# Reworking an antibody Fv against a Poribacteria homeodomain protein

The starting design was an antibody Fv set against a mostly helical surface of the homeodomain phBC6A51-type domain-containing protein from a Poribacteria bacterium. The target sequence may represent just one domain of that protein.

Target: MRRLNTKNILTACEMSFAGKTDTEIATTLETSVSNVSRWRKNPIWIEFEQELITAHKESLLEAHRLATLED

Starting design: VH: QVQLQESGPGLVKPSETLSVTCTVSGGGSIGDPYPWGWIRQPPGKGLEWIGSIFFTDATNYNPSLKSRVTISVDTSKNQFSLKLSSVTAADTAVYYCARTGDPKKKSILKILLGGFAHWGQGTLVTVSS VL: DIQMTQSPSTLSASVGDSVTITCRASQSMFSEIAWYQQKPGKAPKLLIYKASSLQSGVPSRFSGSGSGTEFTLTISSLQPDDFATYYCQQNALHESTFGQGTKLEIK

A model of the two together, with the target as the first chain:
Amino acid sequence: MRRLNTKNILTACEMSFAGKTDTEIATTLETSVSNVSRWRKNPIWIEFEQELITAHKESLLEAHRLATLED
Amino acid sequence: QVQLQESGPGLVKPSETLSVTCTVSGGGSIGDPYPWGWIRQPPGKGLEWIGSIFFTDATNYNPSLKSRVTISVDTSKNQFSLKLSSVTAADTAVYYCARTGDPKKKSILKILLGGFAHWGQGTLVTVSS
Amino acid sequence: DIQMTQSPSTLSASVGDSVTITCRASQSMFSEIAWYQQKPGKAPKLLIYKASSLQSGVPSRFSGSGSGTEFTLTISSLQPDDFATYYCQQNALHESTFGQGTKLEIK
Repeated sequence: MRRLNTKNILTACEMSFAGKTDTEIATTLETSVSNVSRWRKNPIWIEFEQELITAHKESLLEAHRLATLED
Repeated sequence: QVQLQESGPGLVKPSETLSVTCTVSGGGSIGDPYPWGWIRQPPGKGLEWIGSIFFTDATNYNPSLKSRVTISVDTSKNQFSLKLSSVTAADTAVYYCARTGDPKKKSILKILLGGFAHWGQGTLVTVSS
Repeated sequence: DIQMTQSPSTLSASVGDSVTITCRASQSMFSEIAWYQQKPGKAPKLLIYKASSLQSGVPSRFSGSGSGTEFTLTISSLQPDDFATYYCQQNALHESTFGQGTKLEIK
């Protein structure tokens, strides 16, 4: 199961990170809203989401640092 | 150390499907959680990434080739294969299979973004009448 | 779409020189840069990953640097074995792109 859905789980997680709703994700990936809800509990989703959050936070902190160096 | 070897037809006629297979050995498994890639190089030209697969079911393809490309896995033979349909002379190239290197830290993001550390020797496929 | 521009296309240098090869990459929030060496008739060899990390077994005269959209490979104290073609590569979440290559000619 996990291996058969890996691309969809990663894509859905990325879409959710970008602000898409479960309905929008399900429509795009041609699946059910309940299936997207199950994917959110998958360890691949949980780990990937945390990595996206961490990488985005680091990008925002670097942008703030550069802005504060301006006079 | 993981070892990779391509096998292919040598010659393919225009409009047909090009098929190349990569056999994984040396303690490596196609089920290992790395991107496994196909890269080609026309004679005298540069490298072109064709596509990658990981977890035996997650594929990414070069947008310029996506409509013609399928990458698949045969776990029982520890192999992954490239099919490229509707070939022309422009598809004449050396075809390489490759796997990414180990990240220092286990991370899906870093695995997906890794450089190709392990390569087969390549196999030439010529598209000619 | 990812775009990679590599320069120069050809570079001539003497043994003992230092050379620099440059890549301009598309800006992407989730991407990494790799550098490869390729000798005629051989598969590419990974030199540098994550822009600046040296791959195991690669001599320390190879170094990578850069951030954002500009990245460099530097080869200090050129050896005869360094005659080859060099490629940069940008790896993004759904796509990867190689630079056009730089042929390094050594006397």

Residues are numbered sequentially along each chain, without an antibody numbering scheme. Antibody residues carry the label VH or VL, and all others belong to the target. The structures and the effects of substitutions all came from computation, with nothing measured in the lab.

CDR-H2 covered the target's N-terminal end, with VH Phe54 against Thr6 and Leu10, VH Phe55 against Thr6 and Ile44, and VH Asp57 hydrogen bonded to the backbone of Leu4 and Thr6. CDR-H3 laid VH Ile108, VH Leu109 and VH Leu112 around Phe48. VL Met29 and VL Phe30 met the same helix farther along, while VL Leu93 and VL His94 reached Glu14.

Each step below was compared with the parent sequence, meaning the best design up to that point.

## Step 1: VH Thr100 to Ser and VL Met29 to Ile

Changing VH Thr100 to Ser and VL Met29 to Ile was expected to hurt binding. VH Thr100, in CDR-H3, had no steady contact with the target, while VL Met29, in CDR-L1, rested against His56. The variant could not be placed on the target with confidence. A shorter, branched isoleucine may have struggled to reach His56, but the two effects could not be separated. The starting design remained the parent.

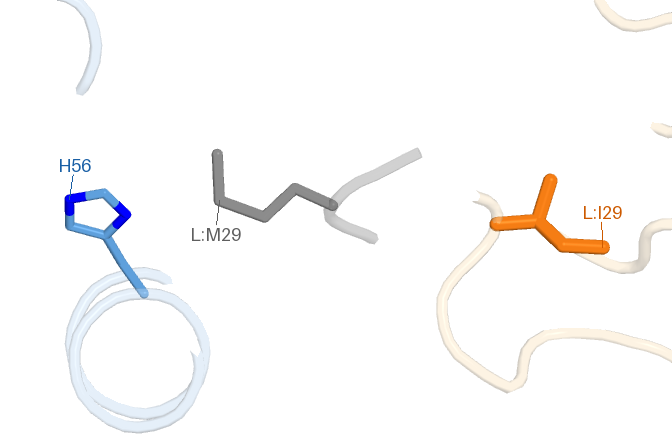
VL Met29 to Ile near His56, with the variant laid onto the parent's pose, the old side chain in gray, the new one in orange and the target's residues in blue. Each close-up shows one of several predicted models, with close polar atoms joined by dashes; the text follows the consensus of the predictions, so the two can differ.

## Step 2: VH Gly31 to Lys

With VH Gly31 changed to Lys, predicted affinity fell. This CDR-H1 glycine had only grazed Arg3, and the variant had no reliable binding pose. Lysine may have brought a positive charge too near that arginine, or restricted a loop that relied on glycine's flexibility. The glycine stayed.

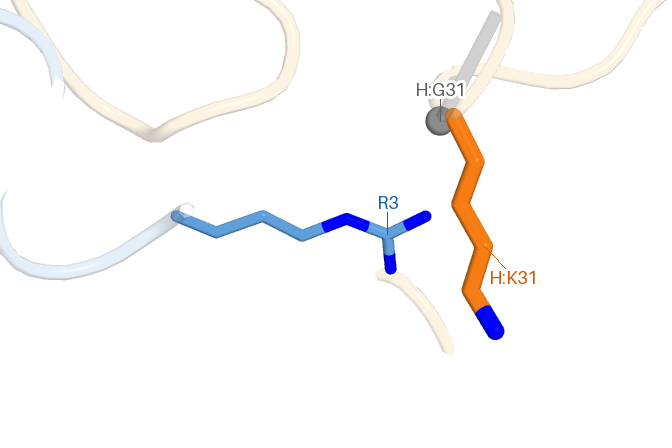
VH Gly31 to Lys near Arg3, superimposed on the parent's pose.

## Step 3: VH Leu112 to Val and VL His94 to Glu

The predicted effect of VH Leu112 to Val with VL His94 to Glu was negative. The leucine had packed against Phe48, and the histidine had leaned on Glu14 and hydrogen bonded to it. The new complex was too uncertain to read. Valine has less reach than leucine, and a glutamate facing Glu14 would pair like charges, so either could have been responsible. Neither was kept.

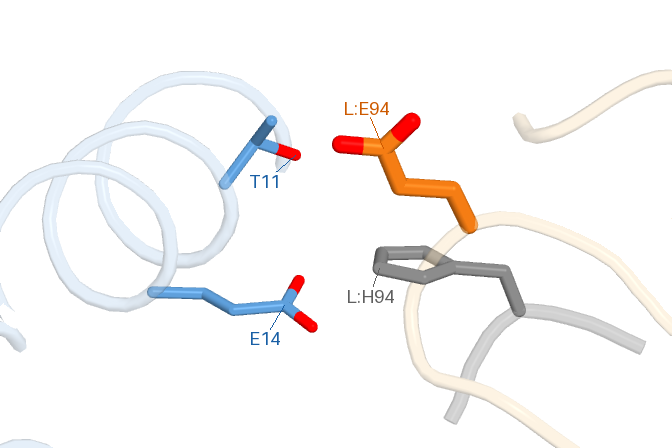
VL His94 to Glu, with the target's Thr11 and Glu14.

## Step 4: VL Met29 to Ile and VL Leu93 to Phe

A variant combining VL Met29 to Ile and VL Leu93 to Phe was predicted to bind worse and was set aside. The methionine had touched His56, and the CDR-L3 leucine had sat against Glu14 and Phe48. No dependable pose emerged. An aromatic ring may have been too bulky there, though the isoleucine, also present in step 1, could equally have caused the decline.

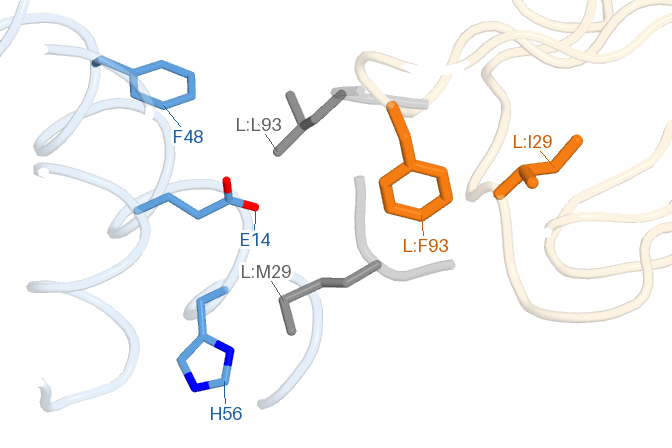
VL Leu93 to Phe and VL Met29 to Ile, overlaid on the parent's pose with Glu14, Phe48 and His56.

## Step 5: VH Asp57 to Glu and VL Phe30 to Glu

Predicted affinity dropped when VH Asp57 to Glu was paired with VL Phe30 to Glu. The aspartate had lain against Arg3 and Leu4 and bonded to the target's backbone, while the phenylalanine had covered Leu52 and Ala55. The variant's placement was uncertain. Glutamate preserves aspartate's charge but moves it outward, which may have spoiled the hydrogen bonds, and it is a poor substitute for a ring on a nonpolar patch. The parent was retained.

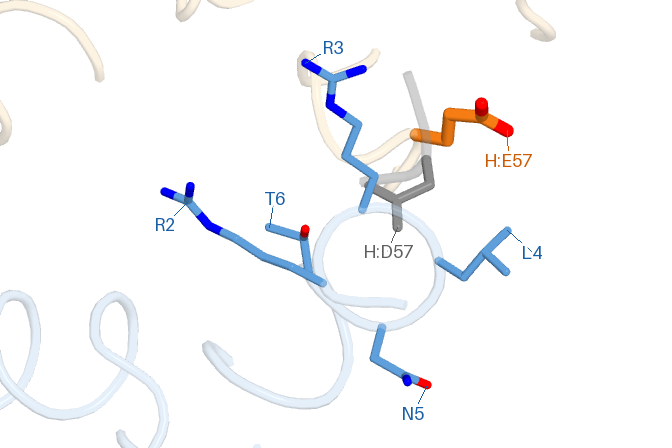
VH Asp57 to Glu, laid onto the parent's pose beside Arg2, Arg3, Leu4, Asn5 and Thr6.

## Step 6: VH Asp57 to Tyr and VH Leu109 to Asn

Together, VH Asp57 to Tyr and VH Leu109 to Asn were expected to hurt, and both were discarded. VH Leu109 had packed on Phe48 and Glu51, with its backbone hydrogen bonded to Glu51. With no trustworthy pose, the explanation rested on chemistry: tyrosine removed the compact carboxylate that met the target's backbone, and asparagine put a polar amide against an aromatic ring.

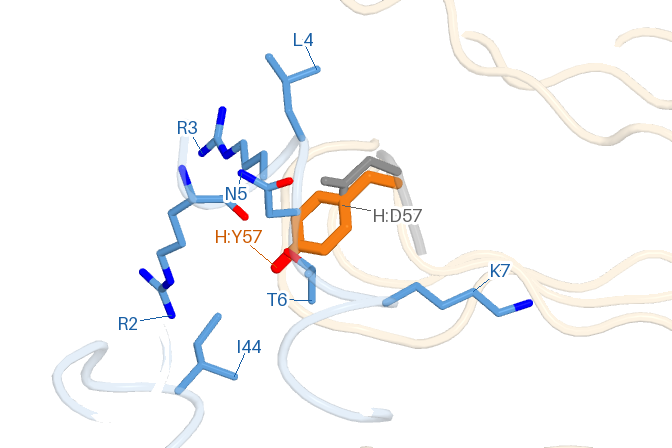
VH Asp57 to Tyr on the parent's pose, with Arg2 through Lys7 and Ile44.

## Step 7: VH Phe54 to Leu

On its own, VH Phe54 to Leu lowered predicted affinity. The CDR-H2 ring had rested on Thr6 and Leu10, and without it the Fv found no convincing position. Leucine is also hydrophobic, so the result suggested that the ring's size or flat shape mattered. Phenylalanine was kept.

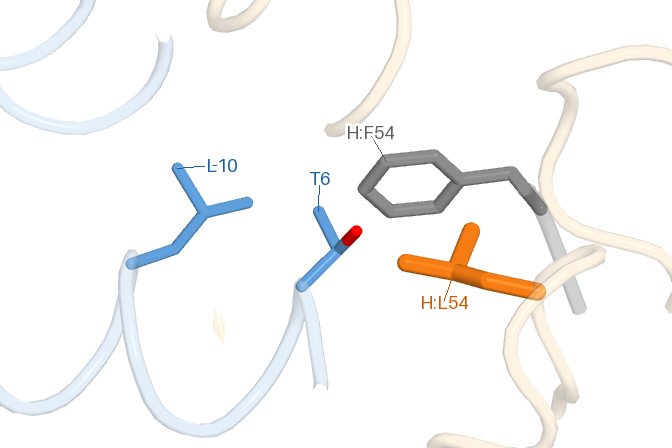
VH Phe54 to Leu beside Thr6 and Leu10.

## Step 8: VH Thr59 to Ile and VL Phe30 to Leu

The Fv carrying VH Thr59 to Ile and VL Phe30 to Leu was predicted to bind worse, leaving the parent unchanged. VH Thr59 had bonded to Lys7 through its backbone, which isoleucine could in principle also do. Leucine offered less surface than phenylalanine for covering Leu52 and Ala55. The pose was unresolved, however, and neither substitution could be singled out.

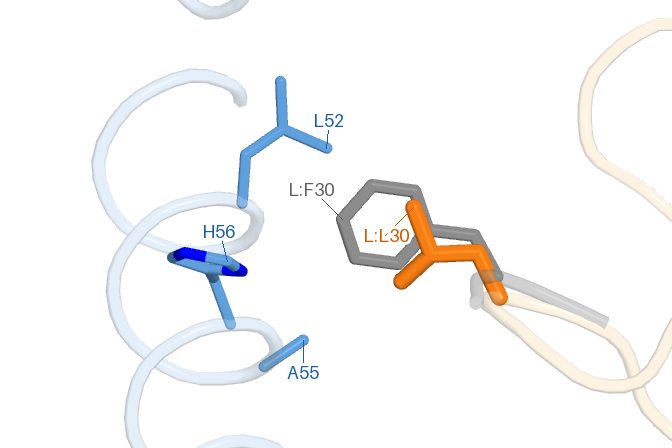
VL Phe30 to Leu, superimposed on the parent's pose near Leu52, Ala55 and His56.

## Step 9: VH Pro33 to Arg

With VH Pro33 changed to Arg, predicted affinity rose. The CDR-H1 proline had made no lasting contact, whereas arginine formed a salt bridge with Glu47. Its long, positively charged side chain seemed well suited to an acidic residue that the proline had left unused. Elsewhere, VH Asp57 gained packing against Thr6, and VH Asn60 formed a hydrogen bond to Lys7. This variant became the parent sequence.

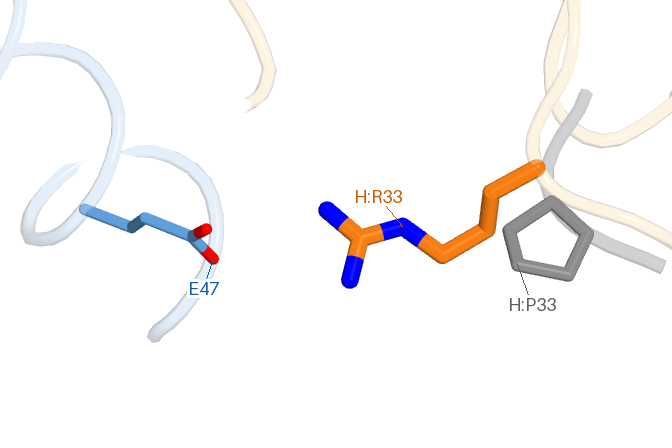
VH Pro33 to Arg, with the target's Glu47.

## Step 10: VH Asp57 to Tyr and VH Ile108 to Tyr

Introducing VH Asp57 to Tyr and VH Ile108 to Tyr had a strongly negative predicted effect. The aspartate had been hydrogen bonded to both the backbone and side chain of Thr6. The isoleucine had nestled among Ile44, Glu47 and Phe48, its backbone bonded to Glu51. No credible pose remained, perhaps because large rings crowded one or both of these close fits. The step 9 parent stood.

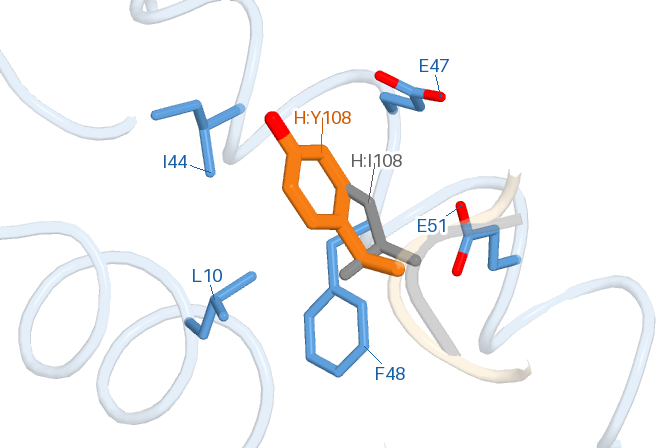
VH Ile108 to Tyr among Leu10, Ile44, Glu47, Phe48 and Glu51.

## Step 11: VL Leu93 to Ile and VL Glu95 to Leu

VL Leu93 to Ile with VL Glu95 to Leu left predicted affinity about the same. Isoleucine packed on Glu14 and Phe48 as leucine had, and VL position 95 stayed out of steady contact with either side chain. VH Ile108 picked up Leu10, while VH Asp57 lost its packing on Thr6. With no clear gain, the pair was not carried forward.

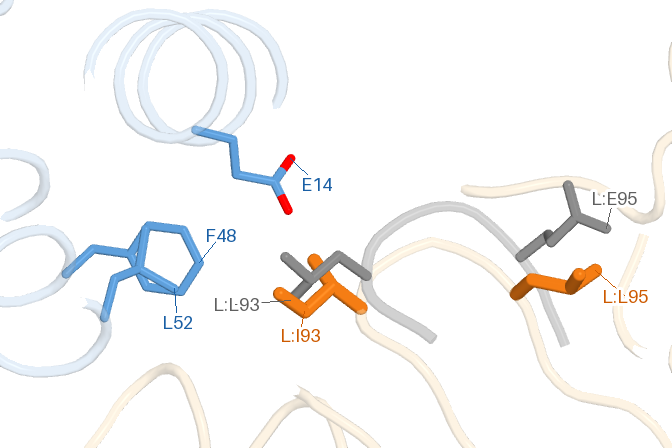
VL Leu93 to Ile and VL Glu95 to Leu, with Glu14, Phe48 and Leu52.

## Step 12: VH Pro35 to Ser and VL Ala92 to Ser

The combination of VH Pro35 to Ser and VL Ala92 to Ser was predicted to bind far better and became the new parent. Neither position, in CDR-H1 and CDR-L3 respectively, touched the target steadily before or after. VH Ile108 gained Leu10 and VH Asp57 lost its Thr6 packing, but the same shifts had accompanied no benefit in step 11, so the contacts did not explain the gain. One or both serines may have helped the loops settle into a favorable shape.

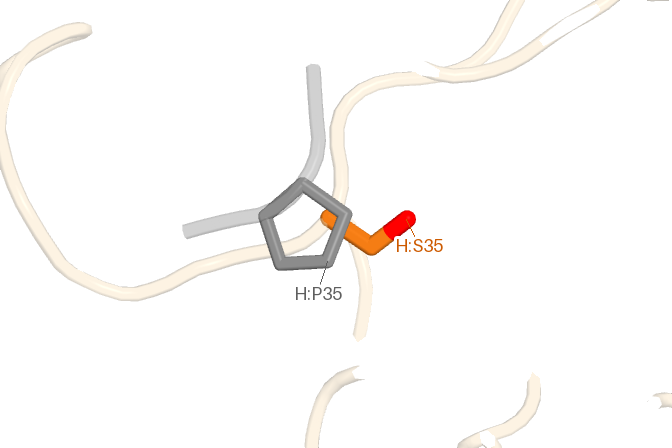
VH Pro35 to Ser, with no target residue near enough to be drawn.

## Step 13: VH Leu109 to Ile

Predicted affinity fell sharply with VH Leu109 to Ile. Isoleucine preserved the packing on Phe48 and Glu51 and the backbone hydrogen bond, but nearby VH Leu112 lost its contact with Phe48. Moving the side chain's branch closer to the backbone may have disturbed how CDR-H3 fitted around that ring, a heavy cost for swapping one isomer for another. Leucine stayed.

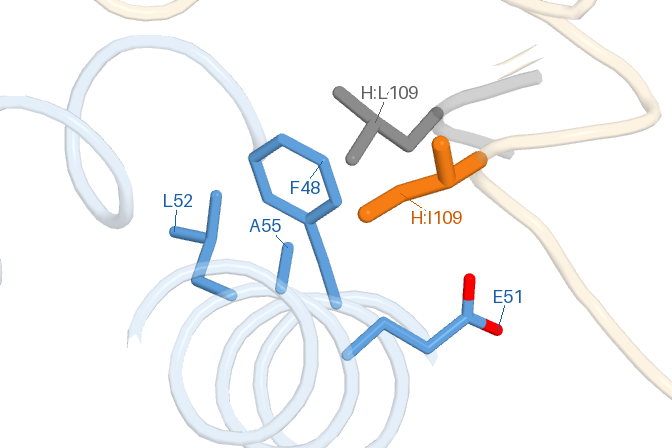
VH Leu109 to Ile beside Phe48, Glu51, Leu52 and Ala55.

## Step 14: VH Ile108 to Leu

Next door, VH Ile108 to Leu was expected to hurt. Leucine kept Glu47, Phe48 and the backbone bond to Glu51, but lost Leu10 and Ile44. A new hydrogen bond from VH Ser107 to Glu51 evidently did not compensate. Isoleucine's shape appeared better at spanning the nonpolar residues of both helices, and it was retained.

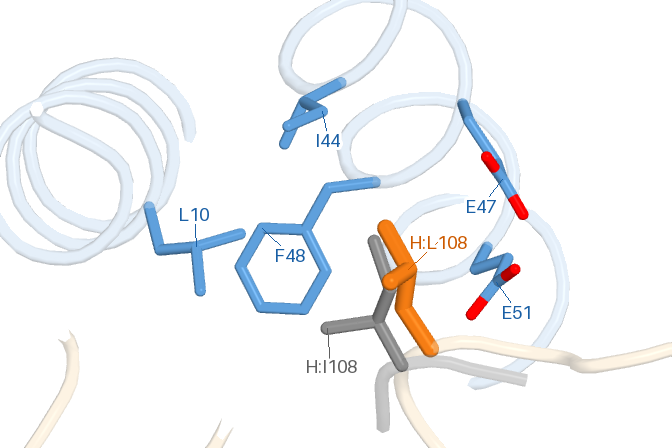
VH Ile108 to Leu, with Leu10, Ile44, Glu47, Phe48 and Glu51.

## Step 15: VH Phe55 to Leu and VL Leu93 to Ile

For VH Phe55 to Leu with VL Leu93 to Ile, the predicted effect was positive. The CDR-H2 leucine kept Thr6 but gave up the ring's contact with Ile44, and the VL isoleucine again held Glu14 and Phe48. Nothing in those contacts accounted for the improvement. The neutral result in step 11 hinted that the VH change mattered more, but neither substitution was tested alone. Both entered the parent sequence.

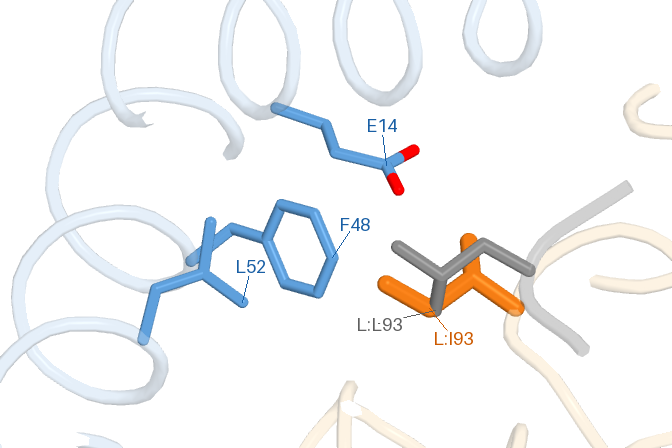
VL Leu93 to Ile near Glu14, Phe48 and Leu52.

## Step 16: VH Leu109 to Glu and VL Ile93 to Phe

A variant with VH Leu109 to Glu and VL Ile93 to Phe was predicted to bind much worse and was dropped. Both original residues had touched Phe48, with the leucine also against Glu51 and Leu52. The complex could no longer be modelled confidently. Glutamate would bring negative charge to a largely nonpolar patch beside Glu51, and phenylalanine may have crowded its site, as suspected in step 4.

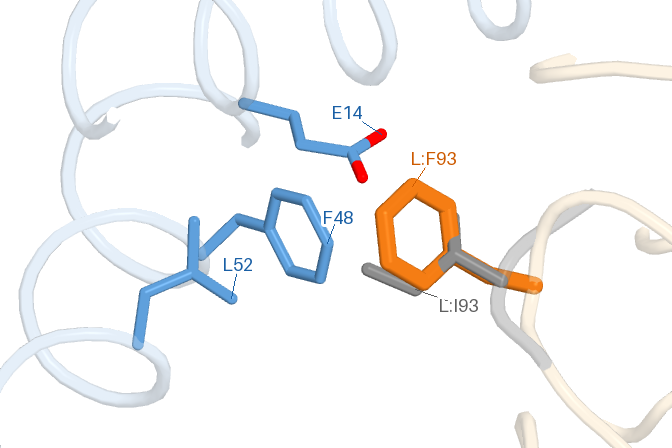
VL Ile93 to Phe, overlaid on the parent's pose with Glu14, Phe48 and Leu52.

## Step 17: VH Arg33 to Asn

Changing VH Arg33 to Asn reduced predicted affinity. The salt bridge to Glu47 disappeared, asparagine found no steady partner, and VH Ile108 slipped away from Ile44. Alongside step 9, this suggested that the position benefited from arginine's reach and charge, beyond the mere removal of proline. Arginine remained.

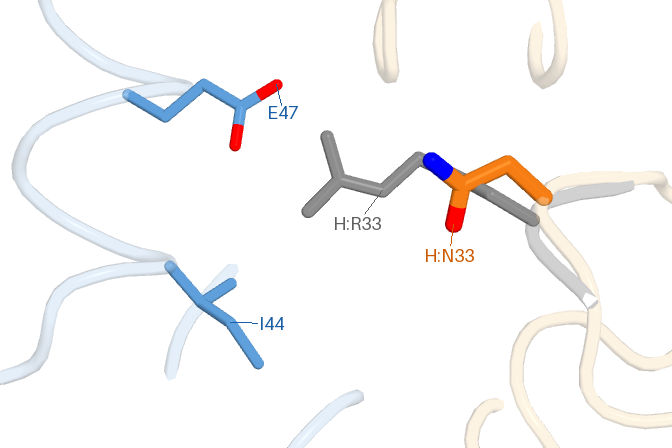
VH Arg33 to Asn near Ile44 and Glu47.

## Step 18: VH Ile108 to Val and VH Leu109 to His

VH Ile108 to Val together with VH Leu109 to His was expected to hurt badly. The original pair had covered Leu10, Ile44, Glu47, Phe48, Glu51 and Leu52, and the variant had no well-defined pose. Valine would fill less space and histidine would add a polar ring, though their separate costs were unknown. Neither was adopted.

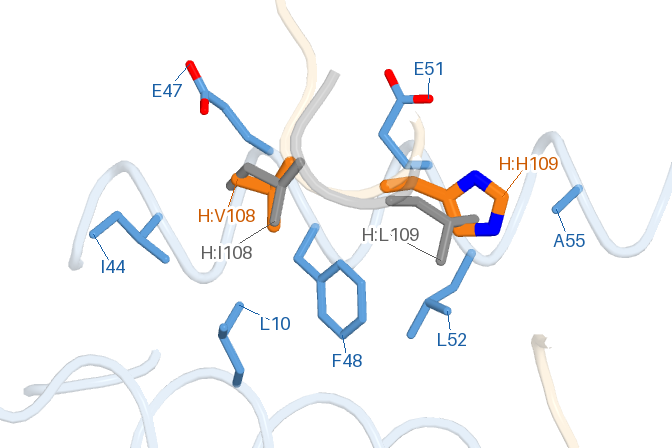
VH Ile108 to Val and VH Leu109 to His, with Leu10, Ile44, Glu47, Phe48, Glu51, Leu52 and Ala55.

## The resulting design

The best design came from step 15. It carried VH Pro33 to Arg, VH Pro35 to Ser, VH Phe55 to Leu, VL Ala92 to Ser and VL Leu93 to Ile. Its interface was modelled with confidence, and it was predicted to bind far better than the starting Fv.

Final design: VH: QVQLQESGPGLVKPSETLSVTCTVSGGGSIGDRYSWGWIRQPPGKGLEWIGSIFLTDATNYNPSLKSRVTISVDTSKNQFSLKLSSVTAADTAVYYCARTGDPKKKSILKILLGGFAHWGQGTLVTVSS VL: DIQMTQSPSTLSASVGDSVTITCRASQSMFSEIAWYQQKPGKAPKLLIYKASSLQSGVPSRFSGSGSGTEFTLTISSLQPDDFATYYCQQNSIHESTFGQGTKLEIK

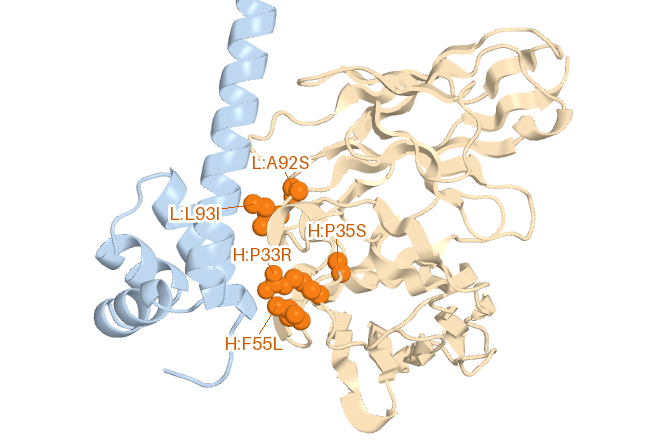
The whole final complex, with the target in pale blue, the Fv in pale orange and side chains that differ from the start as orange spheres.

## What this target wants from a binder

The predictions favored precisely shaped hydrophobic side chains around Phe48. VH Ile108 and VH Leu109 carried this center, with backbones bonded to Glu51, and even their isomers were disfavored. VH Leu112 and VL Ile93 completed the cluster, with leucine also workable at the VL position. Toward the edges, the models favored a ring at VH Phe54 against Leu10, accepted leucine at VH position 55, and retained VL Phe30 over Phe17, Leu52 and Ala55 and VL Met29 against His56.

Among polar contacts, the clearest preference was for a long, positive side chain at VH position 33 to meet Glu47. VH Asp57 at Thr6, VH Asn60 at Lys7 and VL His94 at Glu14 supplied hydrogen bonds. The serine pair at VH position 35 and VL position 92 was strongly favored despite making no steady contact.

The predictions argued against lysine at VH position 31 and against reshaping the central CDR-H3 pair. More tentatively, since the evidence came from paired substitutions, they disfavored longer side chains at VH position 57, aromatic bulk at VH position 108 or VL position 93, polar residues on the hydrophobic patch, and negative charge facing Glu14 or Glu51.